# Design review of a nanobody against a Clostridiaceae PRD domain-containing protein

The starting design was a 126-residue nanobody (VHH) that set all three CDR loops against a largely helical surface of its target, a PRD domain-containing protein from Clostridiaceae. Every structure and binding outcome described here was computed, and none was measured.

Target sequence, possibly one domain of the protein: MEIYERLDILKMAGQISENTYEQVLRIIDYFNEEHLLQINEENGAMFITHLCIALRRMEQKEAIAGMEEEIYQEIRENSYYSRSKETLTHMEQLLGSTIPPEEKGYLMMHLCVLFEKTSAN

Starting design: QVQLVESGGGLVQPGGSLRLSCAASGSLSSLGLIGWYRQAPGKQRELVAHILGGSFKRYADSVKGRFTISRDNAKNTVYLQMNSLKPEDTAVYYCNEIDDGNGYYRFSESRPSGSWGQGTQVTVSS

Predicted structure:
């Protein structure tokens, strides 16, 4: 399954809105343009899926529990922390909205993993 | 379709060590969250540890400080290093992919998403 096919299925199944679909496409383009990173099923299915879930919760104003403190510390100690933090800030600009702190933590983990997977090429 | 196969179990005395292996038939880099579960006789299968990427690790309270999960993508293997083993660690150990549902990296919300393998027996007995 290709990553764009995953997005199409999520939209057709009503799992994400048209707006979220377009936002995620813009984010995929951002990674290709600014990071020279083509997100695909192997490197980015988990990131894209969790991004879609987070954006859906944000549209529905669904609150979630924050992460345990030890997880935040692990994120800050990750080798890809600075790159991921900068990337998340750019993603907020593309979305036109601020990501809630409780969602940022989870997205930061997946960004760190994405960069880990693609940097070991 | 990545398949996961467990190995490395055996009989050890209390206080002993074992290292379990979870070998993947495909690339581990295509997998997200991977966990080790165990099932003791007459009990439900329980999550013992999980790992996301190479560095995000969580453990059940009963094994914290004694067990270490790790991942080696070059060998397509996830390991569970078990130290200071106790009789209550006796179980069949399984590895599986985990779907954390709503995007949570929380131990209590992790659910297995793949098919179960045969597992590997760990027996801790004096």
């Amino acid at each position: 399954m290709e990553i764009y096919e995953r997005l199409d299925i999520l939209k057709m199944a009503g799992q994400i809105s048209e707006n979220t679909y377009e936002q995620v496409l813009r984010i995929i383009d951002y990674f290709n343009e600014e990071h020279l990173l083509q997100i695909n099923e192997e490197n980015g299915a988990m990131f894209i899926t969790h991004l879609c879930i987070a954006l859906r919760r944000m549209e529905q104003k669904e609150a979630i529990a924050g992460m345990e403190e030890e997880i935040y510390q692990e994120i800050r100690e990750n080798s890809y922390y600075s790159r991921s933090k900068e990337t998340l800030t750019h993603m907020e600009q593309l979305l036109g909205s601020t990501i809630p702190p409780e969602e940022k933590g989870y997205l930061m983990m997946h960004l760190c993993v994405l960069f880990e997977k693609t940097s070991a090429n | 379709q990545v398949q996961l196969v467990e190995s490395g179990g055996g009989l050890v005395q209390p206080g002993g060590s074992l290292r379990l292996s979870c070998a993947a038939s495909g690339s581990l880099s295509s997998l997200g969250l991977i966990g080790w579960y165990r099932q003791a006789p007459g009990k439900q299968r329980e999550l013992v540890a999980h790992i996301l990427g190479g560095s995000f690790k969580r453990y059940a309270d009963s094994v914290k400080g004694r067990f270490t999960i790790s991942r080696d993508n070059a060998k397509n293997t996830v390991y569970l290093q078990m130290n200071s083993l106790k009789p209550e660690d006796t179980a069949v150990y399984y590895c599986n992919e985990i779907d954390d549902g709503n995007g949570y990296y929380r131990f209590s919300e992790s659910r297995p998403s793949g098919s179960w393998g045969q597992g590997t027996q760990v027996t801790v007995s004096s």

Residues are numbered sequentially along each chain, without an antibody numbering scheme. In the binder's CDR2, Phe56 lay among target Glu74, Ile75, Asn78, Met109, Cys112 and Val113. Nearby, binder Leu52 rested against target His110 and Val113, the Gly54 backbone hydrogen-bonded to target Glu116, and Arg58 formed a salt bridge with target Glu74. CDR1 reached target Glu42 and Lys117 through Ser29. In CDR3, Tyr104 and Tyr105 together covered target Ile64, Ile71, Tyr106 and Met109, while binder Asp100, Asn102 and Arg106 supplied hydrogen bonds.

Each trial edited the binder and was compared with the baseline, the best design up to that point.

1. The CDR3 edit p.Tyr104Met was predicted to be neutral, so the starting design remained the baseline. The tyrosine had lain against target Ile64 and Tyr106, whereas methionine kept only Tyr106. A flexible hydrophobic chain apparently served about as well as the ring in this setting.

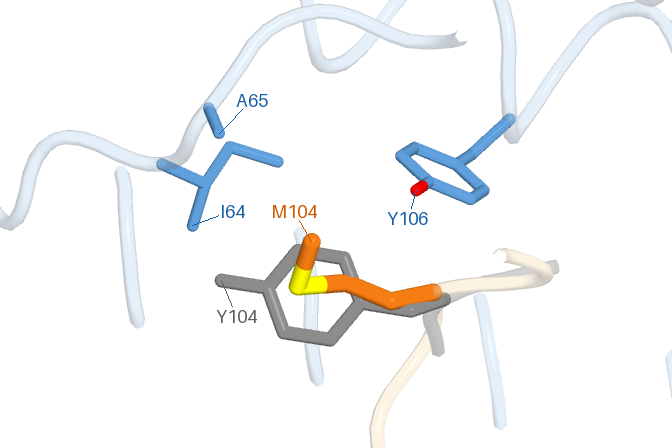
The p.Tyr104Met site, with the old side chain in gray, the new one in orange, and target Ile64, Ala65 and Tyr106 in blue. In every panel, a dashed line is a polar contact in that particular model; only those that persist from model to model count as bonds in the text.

2. Together, p.Gly54Pro and p.Phe56Gly in CDR2 were predicted to destabilize the complex severely and were dropped. The variant could not be placed reliably on the target. Glycine removed the ring that had covered the hydrophobic patch around target Ile75, Met109 and Val113. Proline restricts the backbone and lacks an amide hydrogen, so it may have disrupted the bond to target Glu116. Either edit could have been responsible.

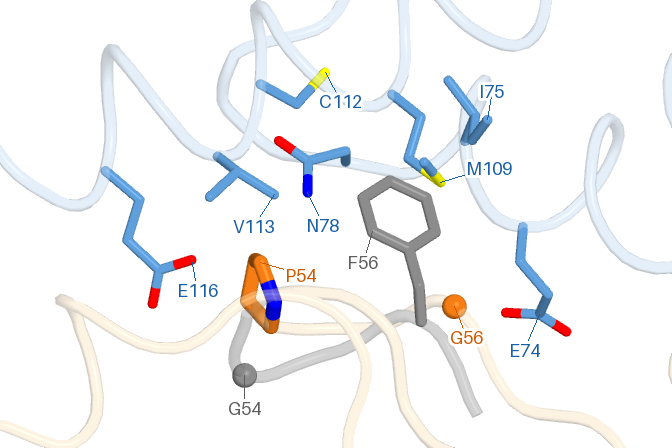
The p.Gly54Pro and p.Phe56Gly sites with target Glu74, Ile75, Met109, Val113 and Glu116.

3. With p.Gly32Thr in CDR1 and p.Phe56Leu in CDR2, predicted affinity decreased sharply, and the baseline stood. No dependable binding arrangement emerged. Leucine is hydrophobic but may not have replaced the broad, flat face of binder Phe56. Binder Gly32 had only grazed target Met46, and a branched threonine could have crowded that spot or altered the loop.

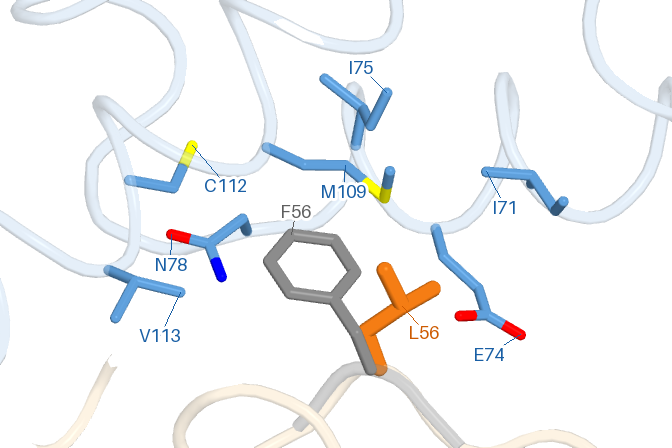
The p.Phe56Leu site, with the variant superimposed on the earlier design's pose, among target Ile71, Ile75, Met109, Cys112 and Val113.

4. The CDR2 edit p.Leu52Tyr was predicted to stabilize the complex and entered the baseline. Tyrosine kept leucine's contacts with target His110 and Val113, extended to Met46 and Met109, and hydrogen-bonded to His110. Binder Tyr104 also gained a backbone hydrogen bond to target Tyr106. The site probably suited tyrosine because methionines pack well around aromatic rings, while histidine offers a polar partner.

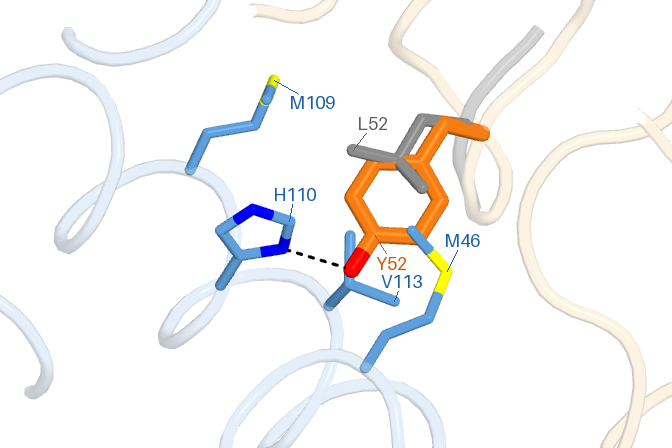
The p.Leu52Tyr site with target Met46, Met109, His110 and Val113.

5. In CDR3, p.Asn102Asp left predicted affinity essentially unchanged and was not kept. Asparagine had only brushed target His50, Ile53 and Arg57, and aspartate made no persistent contact, despite the positive charge of Arg57. The backbone bond between binder Tyr104 and target Tyr106 disappeared without evident cost.

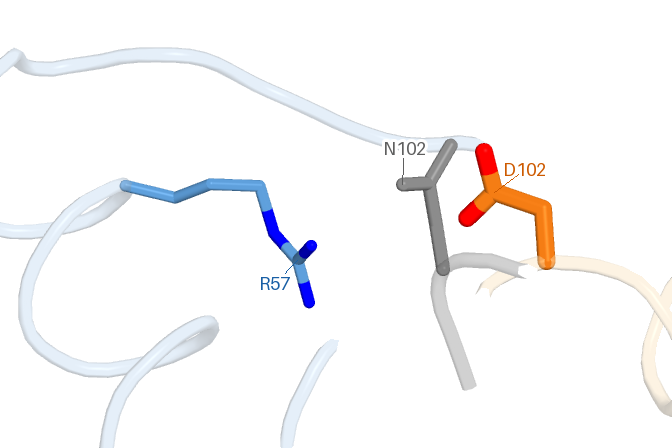
The p.Asn102Asp site with target Arg57.

6. Combining p.Gly53Lys in CDR2 with p.Arg106Asn in CDR3 was predicted to be strongly deleterious, and neither was retained. Binder Gly53 had made glancing contact with target Val113 and Glu116, and binder Arg106 had hydrogen-bonded to the backbone of target Gly66. Loss of that bond or a poorly accommodated lysine could have mattered, but the variant's placement was too uncertain to tell.

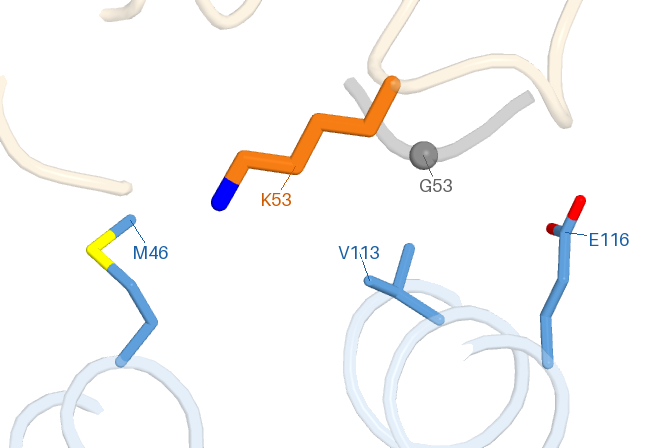
The p.Gly53Lys site with target Met46, Val113 and Glu116.

7. Predicted affinity decreased with the CDR2 pair p.Gly54Tyr and p.Arg58Val, leaving the baseline as it was. Binder Tyr54 preserved the backbone bond to target Glu116 and added packing there. Binder Val58 still met target Ile71 but lost arginine's salt bridges to Glu68 and Glu74 and its contact with Glu70. Binder Ser55 switched its hydrogen bond from target Asn78 to Glu116, and binder Tyr104 lost its bond to target Tyr106. Removing a positive charge from an acidic patch was a plausible cause, although it was not tested alone.

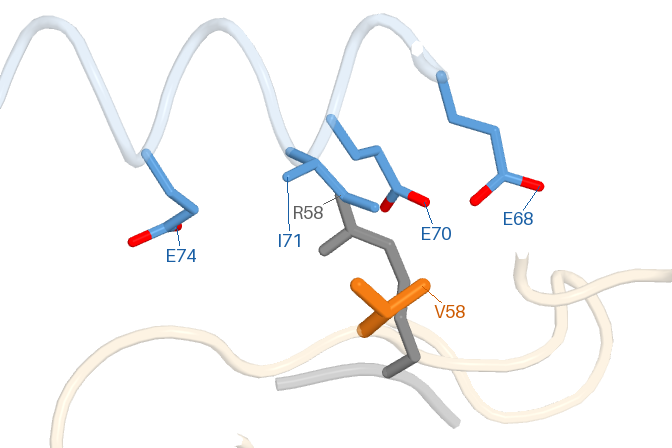
The p.Arg58Val site with target Glu68, Glu70, Ile71 and Glu74.

8. Applied together, p.Asn102Asp and p.Tyr104Met were predicted to be beneficial, and both were carried forward. Where asparagine had made only light contact, binder Asp102 formed a backbone hydrogen bond to target His50 and leaned on Ile53. Binder Met104 gave up tyrosine's backbone bond but lay against target His50 as well as Ile64 and Tyr106. Binder Gly103 gained a backbone bond to target His110, while binder Arg106 lost its bond to target Gly66, suggesting that the loop had resettled. Each edit had been neutral alone, but methionine had been tried before Tyr52 was present, so its benefit may have depended on binder Asp102, Tyr52 or both.

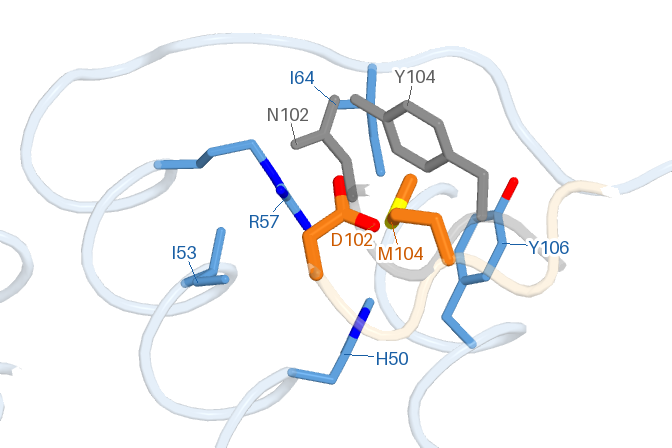
The p.Asn102Asp and p.Tyr104Met sites with target His50, Ile53, Arg57, Ile64 and Tyr106.

9. The reversions p.Tyr52Leu and p.Met104Tyr were predicted to destabilize the complex and were discarded. Leucine lost the contact with target Met46 and the hydrogen bond to His110, and binder Tyr104 merely skimmed target Ala65 and Tyr106. The backbone bond of binder Asp102 moved from target His50 to Arg57, while binder Ser55 and Gly103 lost their bonds to target Asn78 and His110, respectively. This agreed with trials 4 and 8 without apportioning the loss.

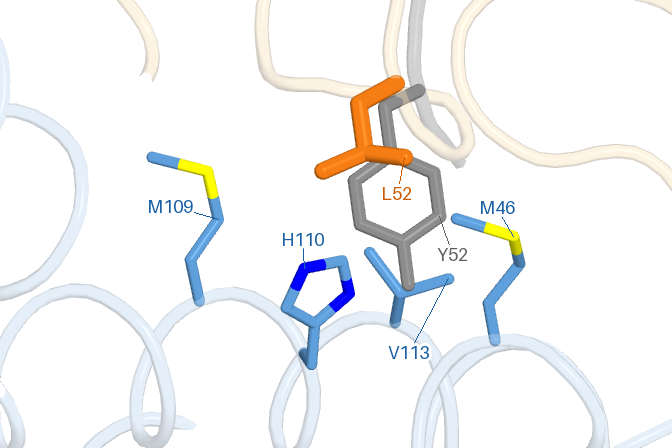
The p.Tyr52Leu site with target Met46, Met109, His110 and Val113.

10. The pairing of p.Gly53Tyr in CDR2 with p.Tyr105Phe in CDR3 was predicted to be neutral, and the baseline held. Unlike glycine, binder Tyr53 lay firmly against target Val113, Glu116 and Lys117, while binder Phe105 kept target Met109 but lost Ile71. Binder Gly54 lost its bond to target Glu116 as binder Ser55 gained one, and binder Lys57 added a backbone bond to target Glu74. Gains and losses may have cancelled.

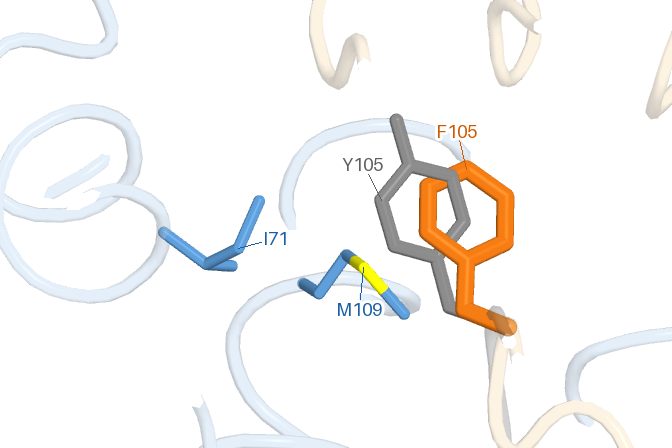
The p.Tyr105Phe site with target Ile71 and Met109.

11. The edits p.Leu31Ile in CDR1 and p.Gly53Arg in CDR2 brought a large decrease in predicted affinity and were rejected. Binder Leu31 had been in marginal contact with target Lys117, and the variant found no trustworthy position. Because tyrosine had fitted at binder position 53, bulk alone was an unlikely explanation. A positive charge near target Lys117 may have been unfavorable here and in trial 6, despite the adjacent Glu116, but both trials included another edit.

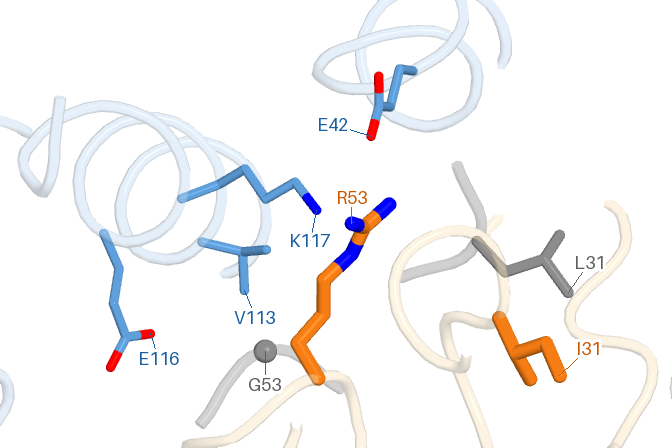
The p.Leu31Ile and p.Gly53Arg sites with target Glu42, Val113, Glu116 and Lys117.

12. With p.Gly101Tyr and p.Ser113Arg in CDR3, predicted affinity increased, and both joined the baseline. Binder Tyr101, like the glycine before it, only grazed target Thr49 and Ile53, and binder position 113 had no lasting target contact before or after. Binder Asp102 and Met104 even lost their packing with target Ile53 and His50, respectively. The contacts did not explain the gain, and neither edit could be credited alone.

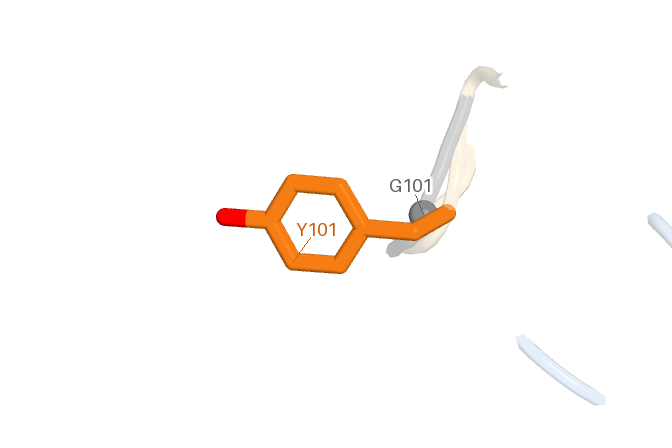
The p.Gly101Tyr site, with no target residue near enough to be drawn.

13. Introducing p.Leu28Ile in CDR1 and p.Gly53Ser in CDR2 was predicted to be deleterious, so the baseline was kept. Binder position 28 made no stable target contact in either form. Binder Ser53 settled against target Val113 and, along with binder Ser55, gained a hydrogen bond to target Glu116. These added contacts did not account for the decline, which might have reflected a conformational cost in either loop.

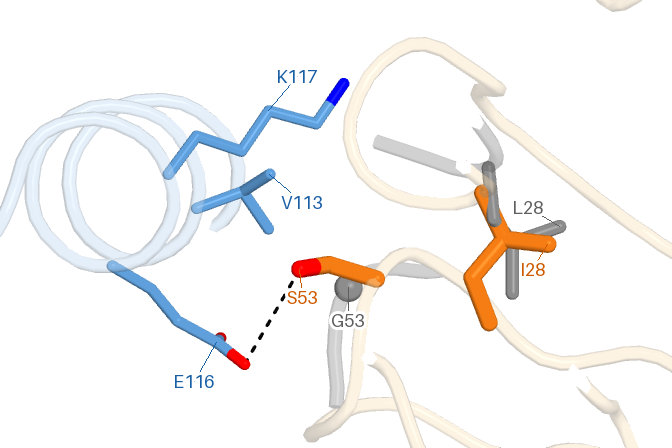
The p.Leu28Ile and p.Gly53Ser sites with target Val113, Glu116 and Lys117.

14. The combination of p.Ser27Asp in CDR1 and p.Asp102Tyr in CDR3 was predicted to destabilize the complex greatly and was set aside. Where serine had lightly touched target Glu42, aspartate brought a like charge close, and binder Ser29 lost its hydrogen bond to that glutamate. Binder Tyr102 made a backbone bond to target Arg57 in place of His50. Binder Gly103 lost its bond to target His110, and binder Tyr105 left target Ile71. Charge repulsion and a displaced CDR3 may both have contributed.

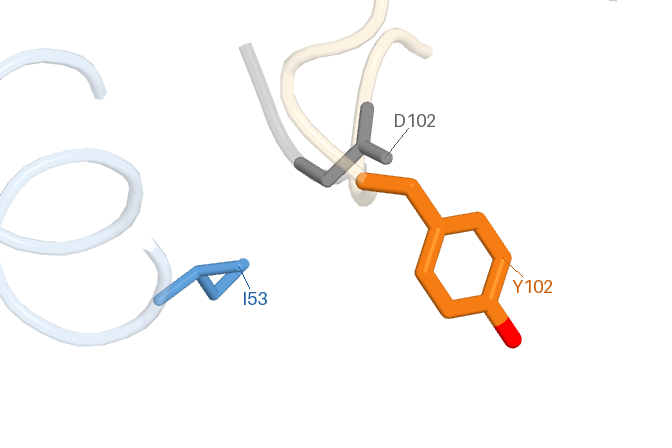
The p.Asp102Tyr site with target Ile53.

15. After p.Tyr52Val in CDR2 and p.Gly103Val in CDR3, predicted affinity decreased steeply, and neither edit was adopted. The complex could not be modelled with confidence. At binder position 52, valine lacked tyrosine's reach and hydroxyl group. At position 103, its branched side chain may have prevented the close approach that let the glycine backbone bond to target His50 and His110.

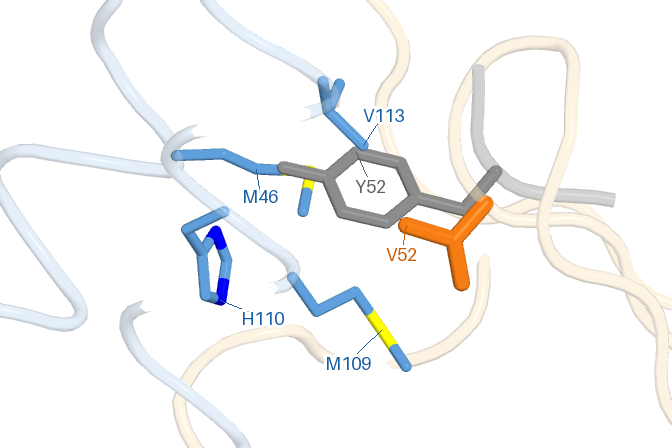
The p.Tyr52Val site with target Met46, Met109, His110 and Val113.

The best design was the one from trial 12, carrying p.Leu52Tyr, p.Gly101Tyr, p.Asn102Asp, p.Tyr104Met and p.Ser113Arg. Its predicted affinity was far higher than that of the starting design, and its interface was modelled with confidence.

Final design: QVQLVESGGGLVQPGGSLRLSCAASGSLSSLGLIGWYRQAPGKQRELVAHIYGGSFKRYADSVKGRFTISRDNAKNTVYLQMNSLKPEDTAVYYCNEIDDYDGMYRFSESRPRGSWGQGTQVTVSS

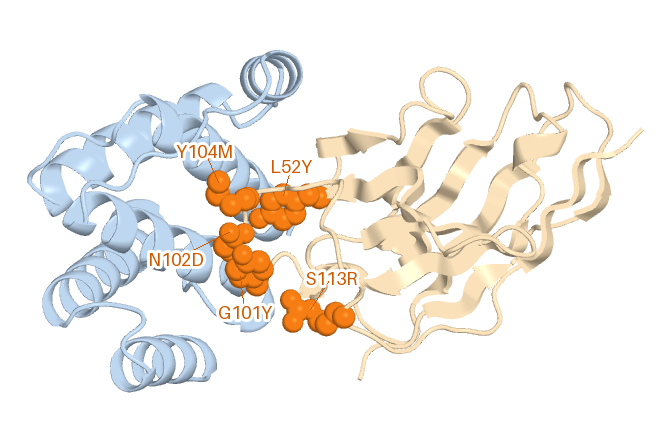
The whole final complex, with the target in pale blue, the binder in pale orange, and side chains that differ from the start as orange spheres.

Overall, the predictions favored aromatic binder residues around target Met109 and Val113. Binder Tyr52, which also reached target Met46 and bonded to His110, had the clearest support, and binder Phe56 covered the adjoining patch. In CDR3, they favored Asp102 and Gly103 for backbone bonds at target His50 and His110, a flexible hydrophobic Met104 against target Ile64 and Tyr106, and an aromatic residue at binder position 105. Binder Tyr101 and Arg113 were favored as a pair, for unclear reasons. Polar contacts completed the interface, with binder Arg58 at target Glu68, Ser29 at target Glu42 and Lys117, Ser55 at target Asn78, and the Gly54 backbone at target Glu116.

The predictions argued against smaller side chains at binder positions 52 and 56, loss of the positive charge at 58, proline at 54, an acid at 27, and added bulk at 102 or 103. Glycine remained the safest choice at 53, where tyrosine was tolerated but variants with lysine, arginine or serine fared worse. All of these cautions came from paired edits, so each is provisional for the individual position.